# Edits to a minibinder against a gamma-glutamyl-gamma-aminobutyrate hydrolase family protein

The target was a gamma-glutamyl-gamma-aminobutyrate hydrolase family protein from Eubacteriales.

Target sequence: MKKKVLYVERGIDEYGLYEGMQDAMKDLNVELSITLDPKDIEDCDGVIFPGGLPDVDPELYGEENQGSMNLDRTLDDEQMAMIDAAVKAKKPILAICRGMQLVNVYFGGTLIQDLENGTMHKYVPNENKLHDTVCISGTPFAIIYGDTGIVNSAHHQAVKKLGKGFKIGQVWLSGKLSPEQKKEWMEKIENDENLEIECKRTCIIEGMIHKELPIIMVQWHPELMHRDPIKGTLDQDRIFMYFASLLK

Starting binder sequence: PPEIVNLFAATSRSRSSSSSSSSERLAFLLLRRGGEREVELHRFDDDEALAAFVRAVEREMEQ

All structures were predicted, and every binding outcome was computed from them rather than measured.

## Candidate 1: S14T

Ser14, in a binder loop, had no consistent contact with the target. With threonine there, predicted binding was essentially unchanged, and the starting design remained the reference. Thr14 only grazed target Asp235, Gln236 and Asp237, so its extra methyl group probably buried little surface.

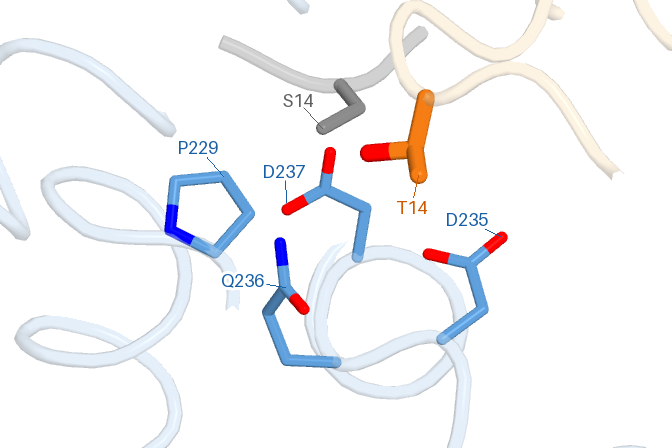
S14T beside target Pro229, Asp235, Gln236 and Asp237, with the old side chain gray, the new one orange and target residues blue. Here and below, any dashes link polar atoms that lie close in one sampled model; the discussion ignores those that don't recur across predictions.

## Candidate 2: N6Y

Asn6, on the binder's first strand, hydrogen-bonded to the backbone of target Ser245 and Leu247. Tyrosine brought a large predicted loss and was discarded. The candidate could not be placed reliably on the target. A bulky ring probably could not reproduce the close-range bonds of asparagine's compact amide.

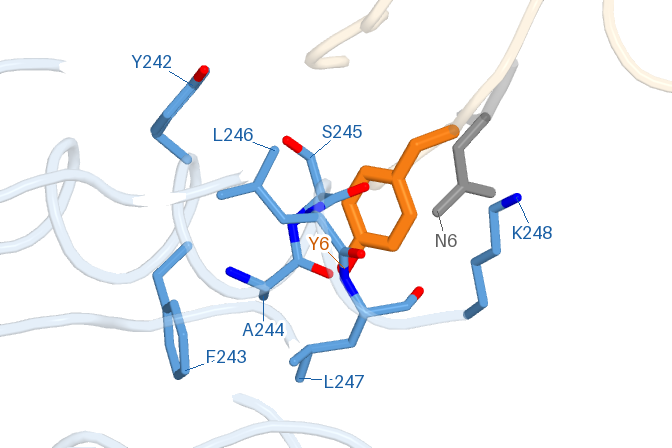
N6Y laid onto the earlier design's pose, with target residues Tyr242 through Lys248.

## Candidate 3: R37L

On the binder's third strand, Arg37 lay against target Pro214 and hydrogen-bonded to the backbone of Glu212 and Leu213. Leucine was predicted to improve binding, and this candidate became the reference. Leu37 kept the Pro214 contact without those bonds. A compact hydrophobic group may have suited the proline ring better than a long, charged one that is costly to strip of water.

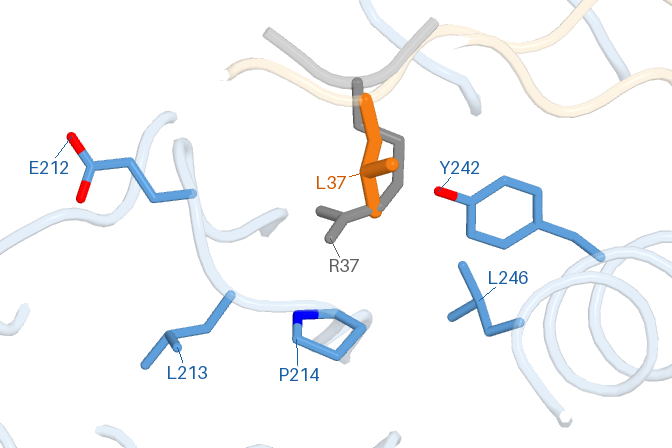
R37L with target Glu212, Leu213, Pro214, Tyr242 and Leu246.

## Candidate 4: E40F

Binder Glu40, also on the third strand, only brushed target Ile143. The phenylalanine candidate scored far below the reference and was dropped. Phe40 made the same marginal contact, so the contacts did not explain the loss.

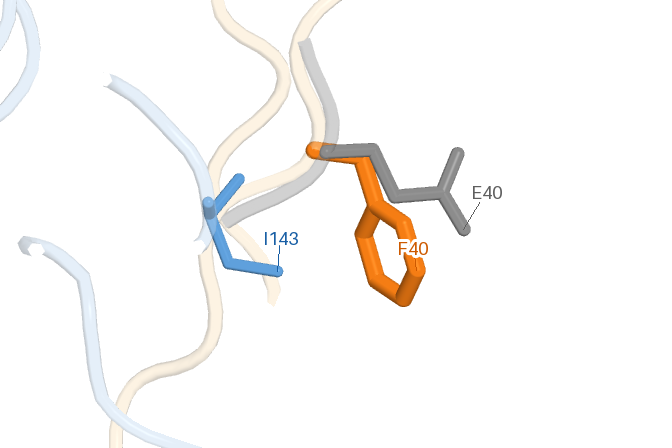
E40F near target Ile143.

## Candidate 5: R15M

Arg15, in the binder loop, made glancing contact with target Pro229. Methionine scored about level with the reference and was not kept. Met15 rested more fully against the proline, but this loop contact apparently added little.

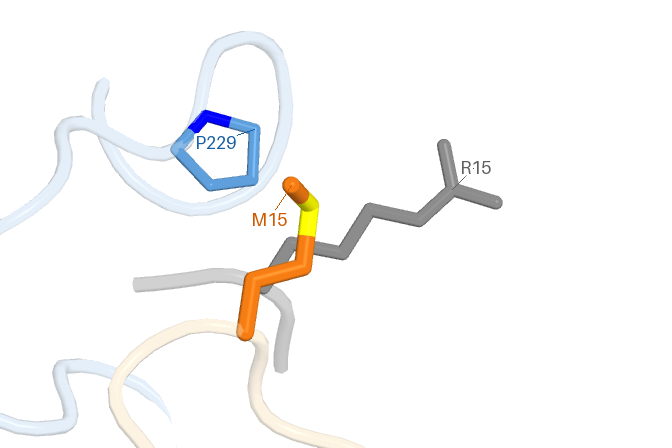
R15M beside target Pro229.

## Candidate 6: F28I

Phe28, on the binder's second strand, sat against target Ile144, Met241 and Tyr242. Predicted binding was much weaker with isoleucine, so phenylalanine stayed. No dependable binding arrangement emerged. Although hydrophobic, isoleucine probably lacked the reach and broad face needed to cover this patch.

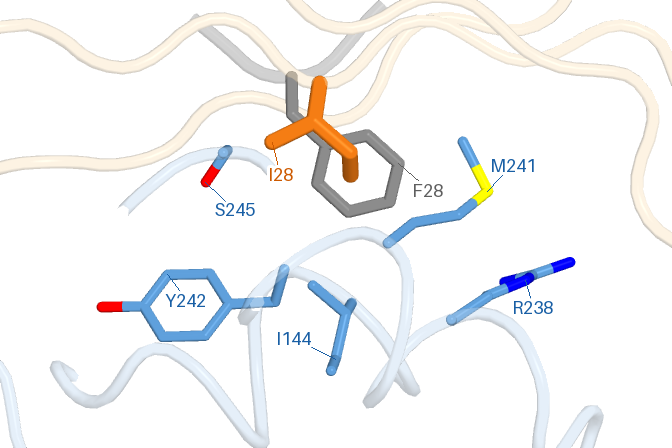
F28I with target Ile144, Arg238, Met241, Tyr242 and Ser245.

## Candidate 7: F8M

The ring of binder Phe8, on the first strand, contacted target Leu28, Met241, Ala244 and Ser245. Methionine was predicted to impair binding and was rejected. Met8 retained the contacts along the Met241 helix but missed Leu28. A slender, flexible chain likely covered this surface less completely than a ring.

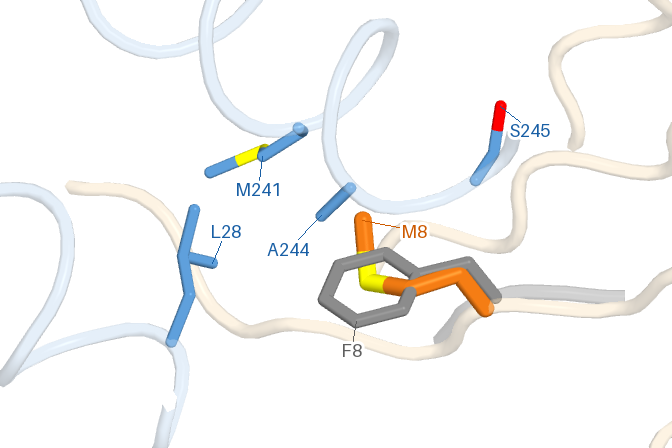
F8M with target Leu28, Met241, Ala244 and Ser245.

## Candidate 8: V39N

Binder Val39, on the third strand, nestled against target Pro140, Ile143 and Tyr242. Asparagine produced a large predicted loss and was not carried forward. The binder's placement became uncertain. The two side chains are similar in size, so the likely problem was a polar amide in a largely hydrophobic site.

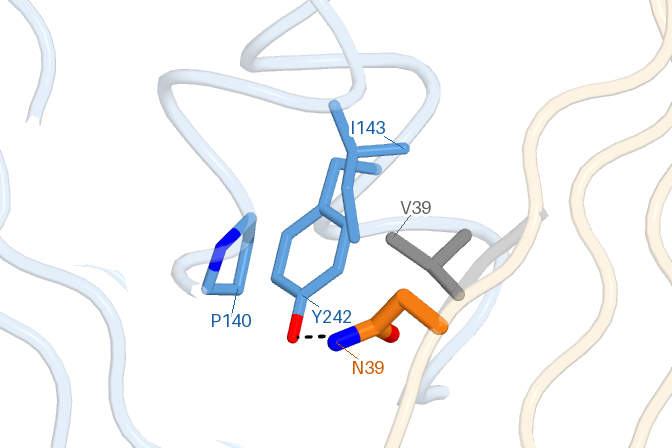
V39N with target Pro140, Ile143 and Tyr242.

## Candidate 9: L41I

In the reference, Leu41 on the binder's third strand lightly touched target Ile143, Ile144 and Arg238. The isoleucine candidate scored below it and was set aside. Yet Ile41 sat more closely against both target isoleucines, and binder Arg15 gained a hydrogen bond to the backbone of target Ile230. These added contacts left the loss unexplained.

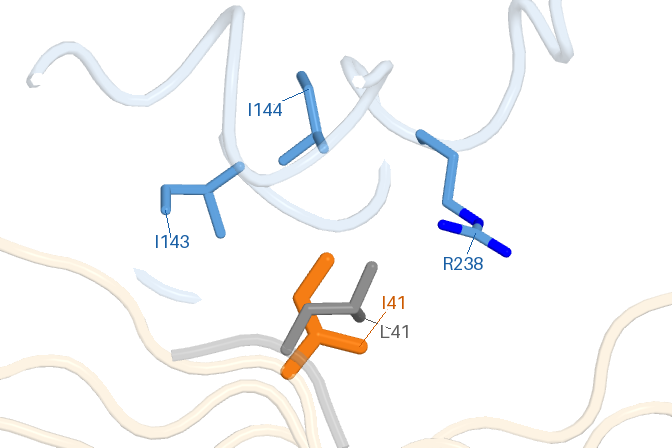
L41I with target Ile143, Ile144 and Arg238.

## Candidate 10: S16L

Ser16, in the binder loop, had no regular partner on the target. Leucine made no clear difference to predicted binding, and the reference stood. Leu16 reached target Pro229 and Lys231. Elsewhere, binder Arg15 hydrogen-bonded to the backbone of target His226, and binder Glu36 formed a salt bridge with target Lys167. These contacts may have been too exposed or mobile to matter.

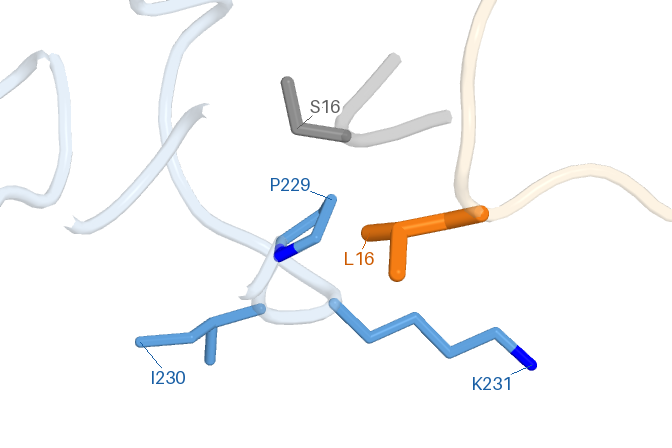
S16L with target Pro229, Ile230 and Lys231, the old binder laid onto the new pose.

## Candidate 11: F28T

This edit put threonine in place of binder Phe28, which covered target Ile144, Met241 and Tyr242. It was predicted to impair binding severely and was discarded. As with isoleucine, the model found no reliable placement. The loss with both a nonpolar and a polar beta-branched residue suggested that the ring's size and shape mattered.

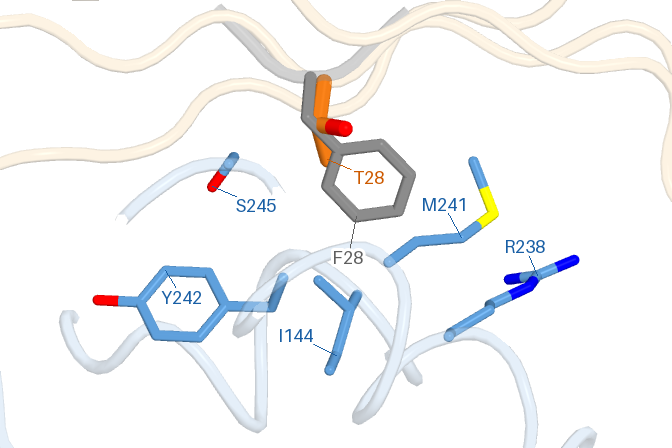
F28T with target Ile144, Arg238, Met241, Tyr242 and Ser245.

## Candidate 12: R15I

Isoleucine replaced binder Arg15, which skimmed target Pro229. Predicted binding held steady, and arginine was retained. Like methionine, Ile15 settled against the proline, again suggesting that hydrophobic contact there offered no net advantage.

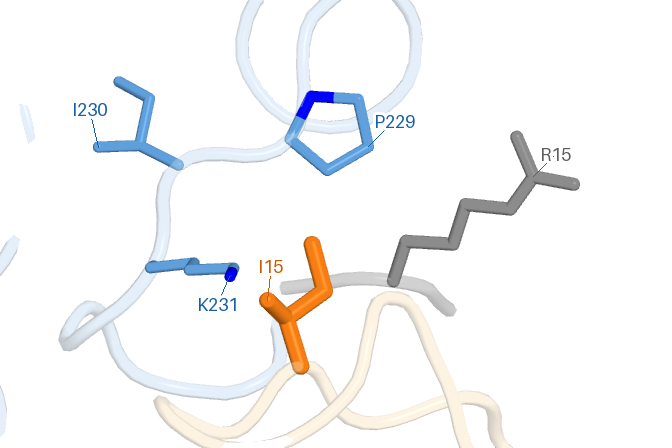
R15I with target Pro229, Ile230 and Lys231, the old binder laid onto the new pose.

## Candidate 13: F8E

Glutamate replaced binder Phe8, the ring lying against target Leu28, Met241, Ala244 and Ser245. The candidate scored far below the reference and was dropped. Glu8 contacted only Ala244 and Ser245, while binder Leu26 picked up a contact with Met241. Glutamate probably combined poor coverage with the cost of placing a charge on a mostly nonpolar surface, which would fit a larger loss than methionine's.

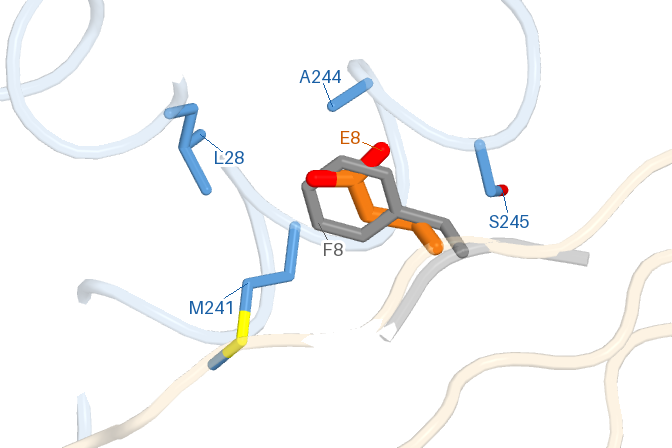
F8E with target Leu28, Met241, Ala244 and Ser245.

## Candidate 14: V5E

Val5, on the binder's first strand, made only slight contact with target Lys248. Glutamate gave a predicted gain and joined R37L in the reference. Glu5 lay along the lysine and formed a salt bridge with it, a charge pairing that plausibly drove the gain.

Other contacts shifted too. Binder Arg15 and Arg32 gained hydrogen bonds to the backbone of target Ile230 and Glu212, respectively, and binder Leu37 formed a backbone-to-backbone bond with target Lys211. Binder Ser12 lost its hydrogen bond to target Asp235.

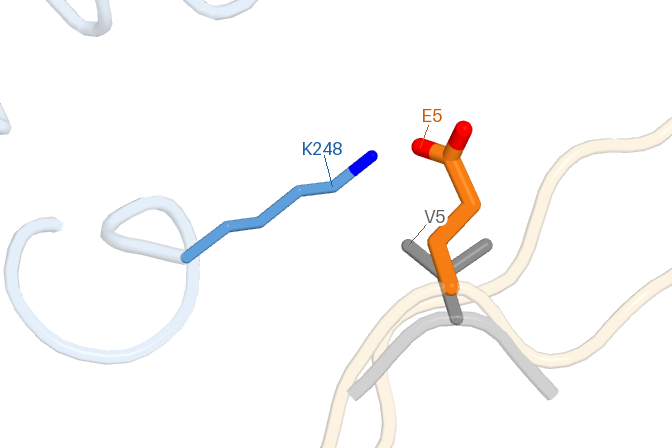
V5E beside target Lys248.

## Candidate 15: A10V

Binder Ala10, on the first strand, rested against target Met241. Predicted binding was stronger with valine, which was carried forward into the reference. Val10 kept the same partner, while binder Leu26 gained contact with target Arg238, and binder Phe28 and Leu30 with target Ser245. Valine is larger and favors strands, so it may have filled space beside Met241 and seated the sheet more snugly against the helix.

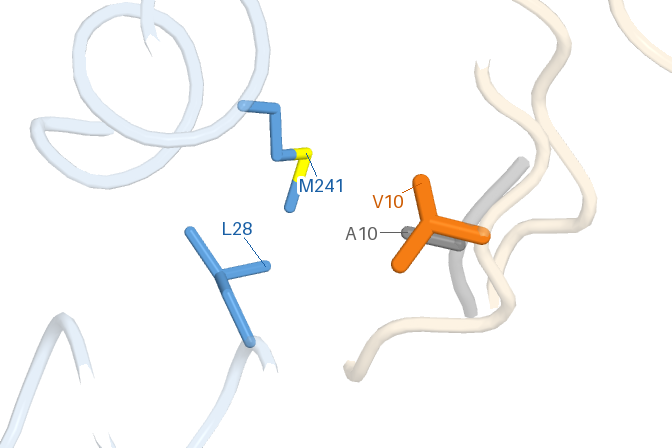
A10V with target Leu28 and Met241.

## Candidate 16: L30P

Leu30, on the binder's second strand, contacted target Ser245 and Leu246. Proline gave neither a predicted gain nor a loss and was not adopted. Pro30 kept both partners, though binder Arg15 lost its packing against target Gln236. Proline often disrupts strands, but here its ring apparently supplied enough of leucine's nonpolar contact.

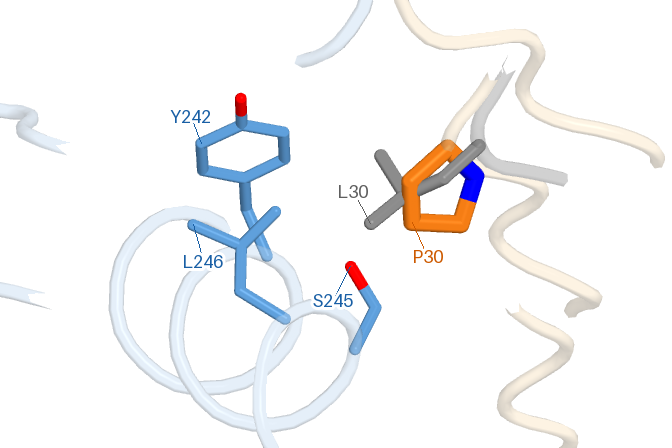
L30P with target Tyr242, Ser245 and Leu246.

## Candidate 17: S12A

In the reference, Ser12 on the binder's first strand lay against target Met241. The alanine candidate scored about the same, so serine stayed. Ala12 only grazed Met241, and binder Arg15 again lost its packing against target Gln236. With the bond to target Asp235 already gone, the serine hydroxyl probably contributed little.

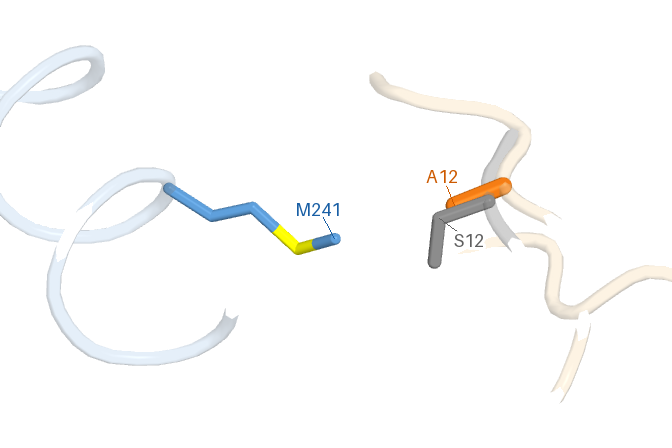
S12A beside target Met241.

## The resulting design: V5E + A10V + R37L

The best design overall was candidate 15, carrying V5E + A10V + R37L. Its predicted binding was much stronger than the starting design's, and its interface was modelled with confidence.

Final binder sequence: PPEIENLFAVTSRSRSSSSSSSSERLAFLLLRRGGELEVELHRFDDDEALAAFVRAVEREMEQ

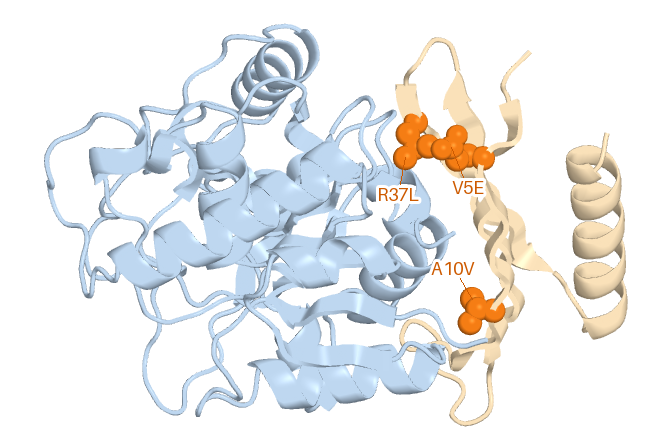
The whole final complex, with the target pale blue, the binder pale orange and side chains that differ from the start as orange spheres.

## What the predictions favored

The predictions favored a hydrophobic sheet face laid over the target's helices around Pro140, Ile143 and Met241 through Leu246. On the binder, that meant aromatic Phe8 and Phe28 flanking target Met241, valine over alanine at position 10, and nonpolar Val39 against target Pro140, Ile143 and Tyr242. Leucine was preferred to arginine at binder position 37, beside target Pro214.

Around this core, they favored polar groups with well-matched partners: binder Asn6 bonding to the backbone of target Ser245 and Leu247, and acidic binder Glu5 pairing with target Lys248. Binder Glu24 also formed a salt bridge with target Arg238, though its contribution was untested.

The changes to avoid were smaller nonaromatic residues at binder positions 8 and 28, a charge at 8, a polar amide at 39 and a bulky ring at 6. E40F and L41I were also disfavored, for unclear reasons. Binder positions 12 and 30 tolerated the edits tried, and added nonpolar bulk at loop positions 14 to 16 made new contacts without improving predicted binding.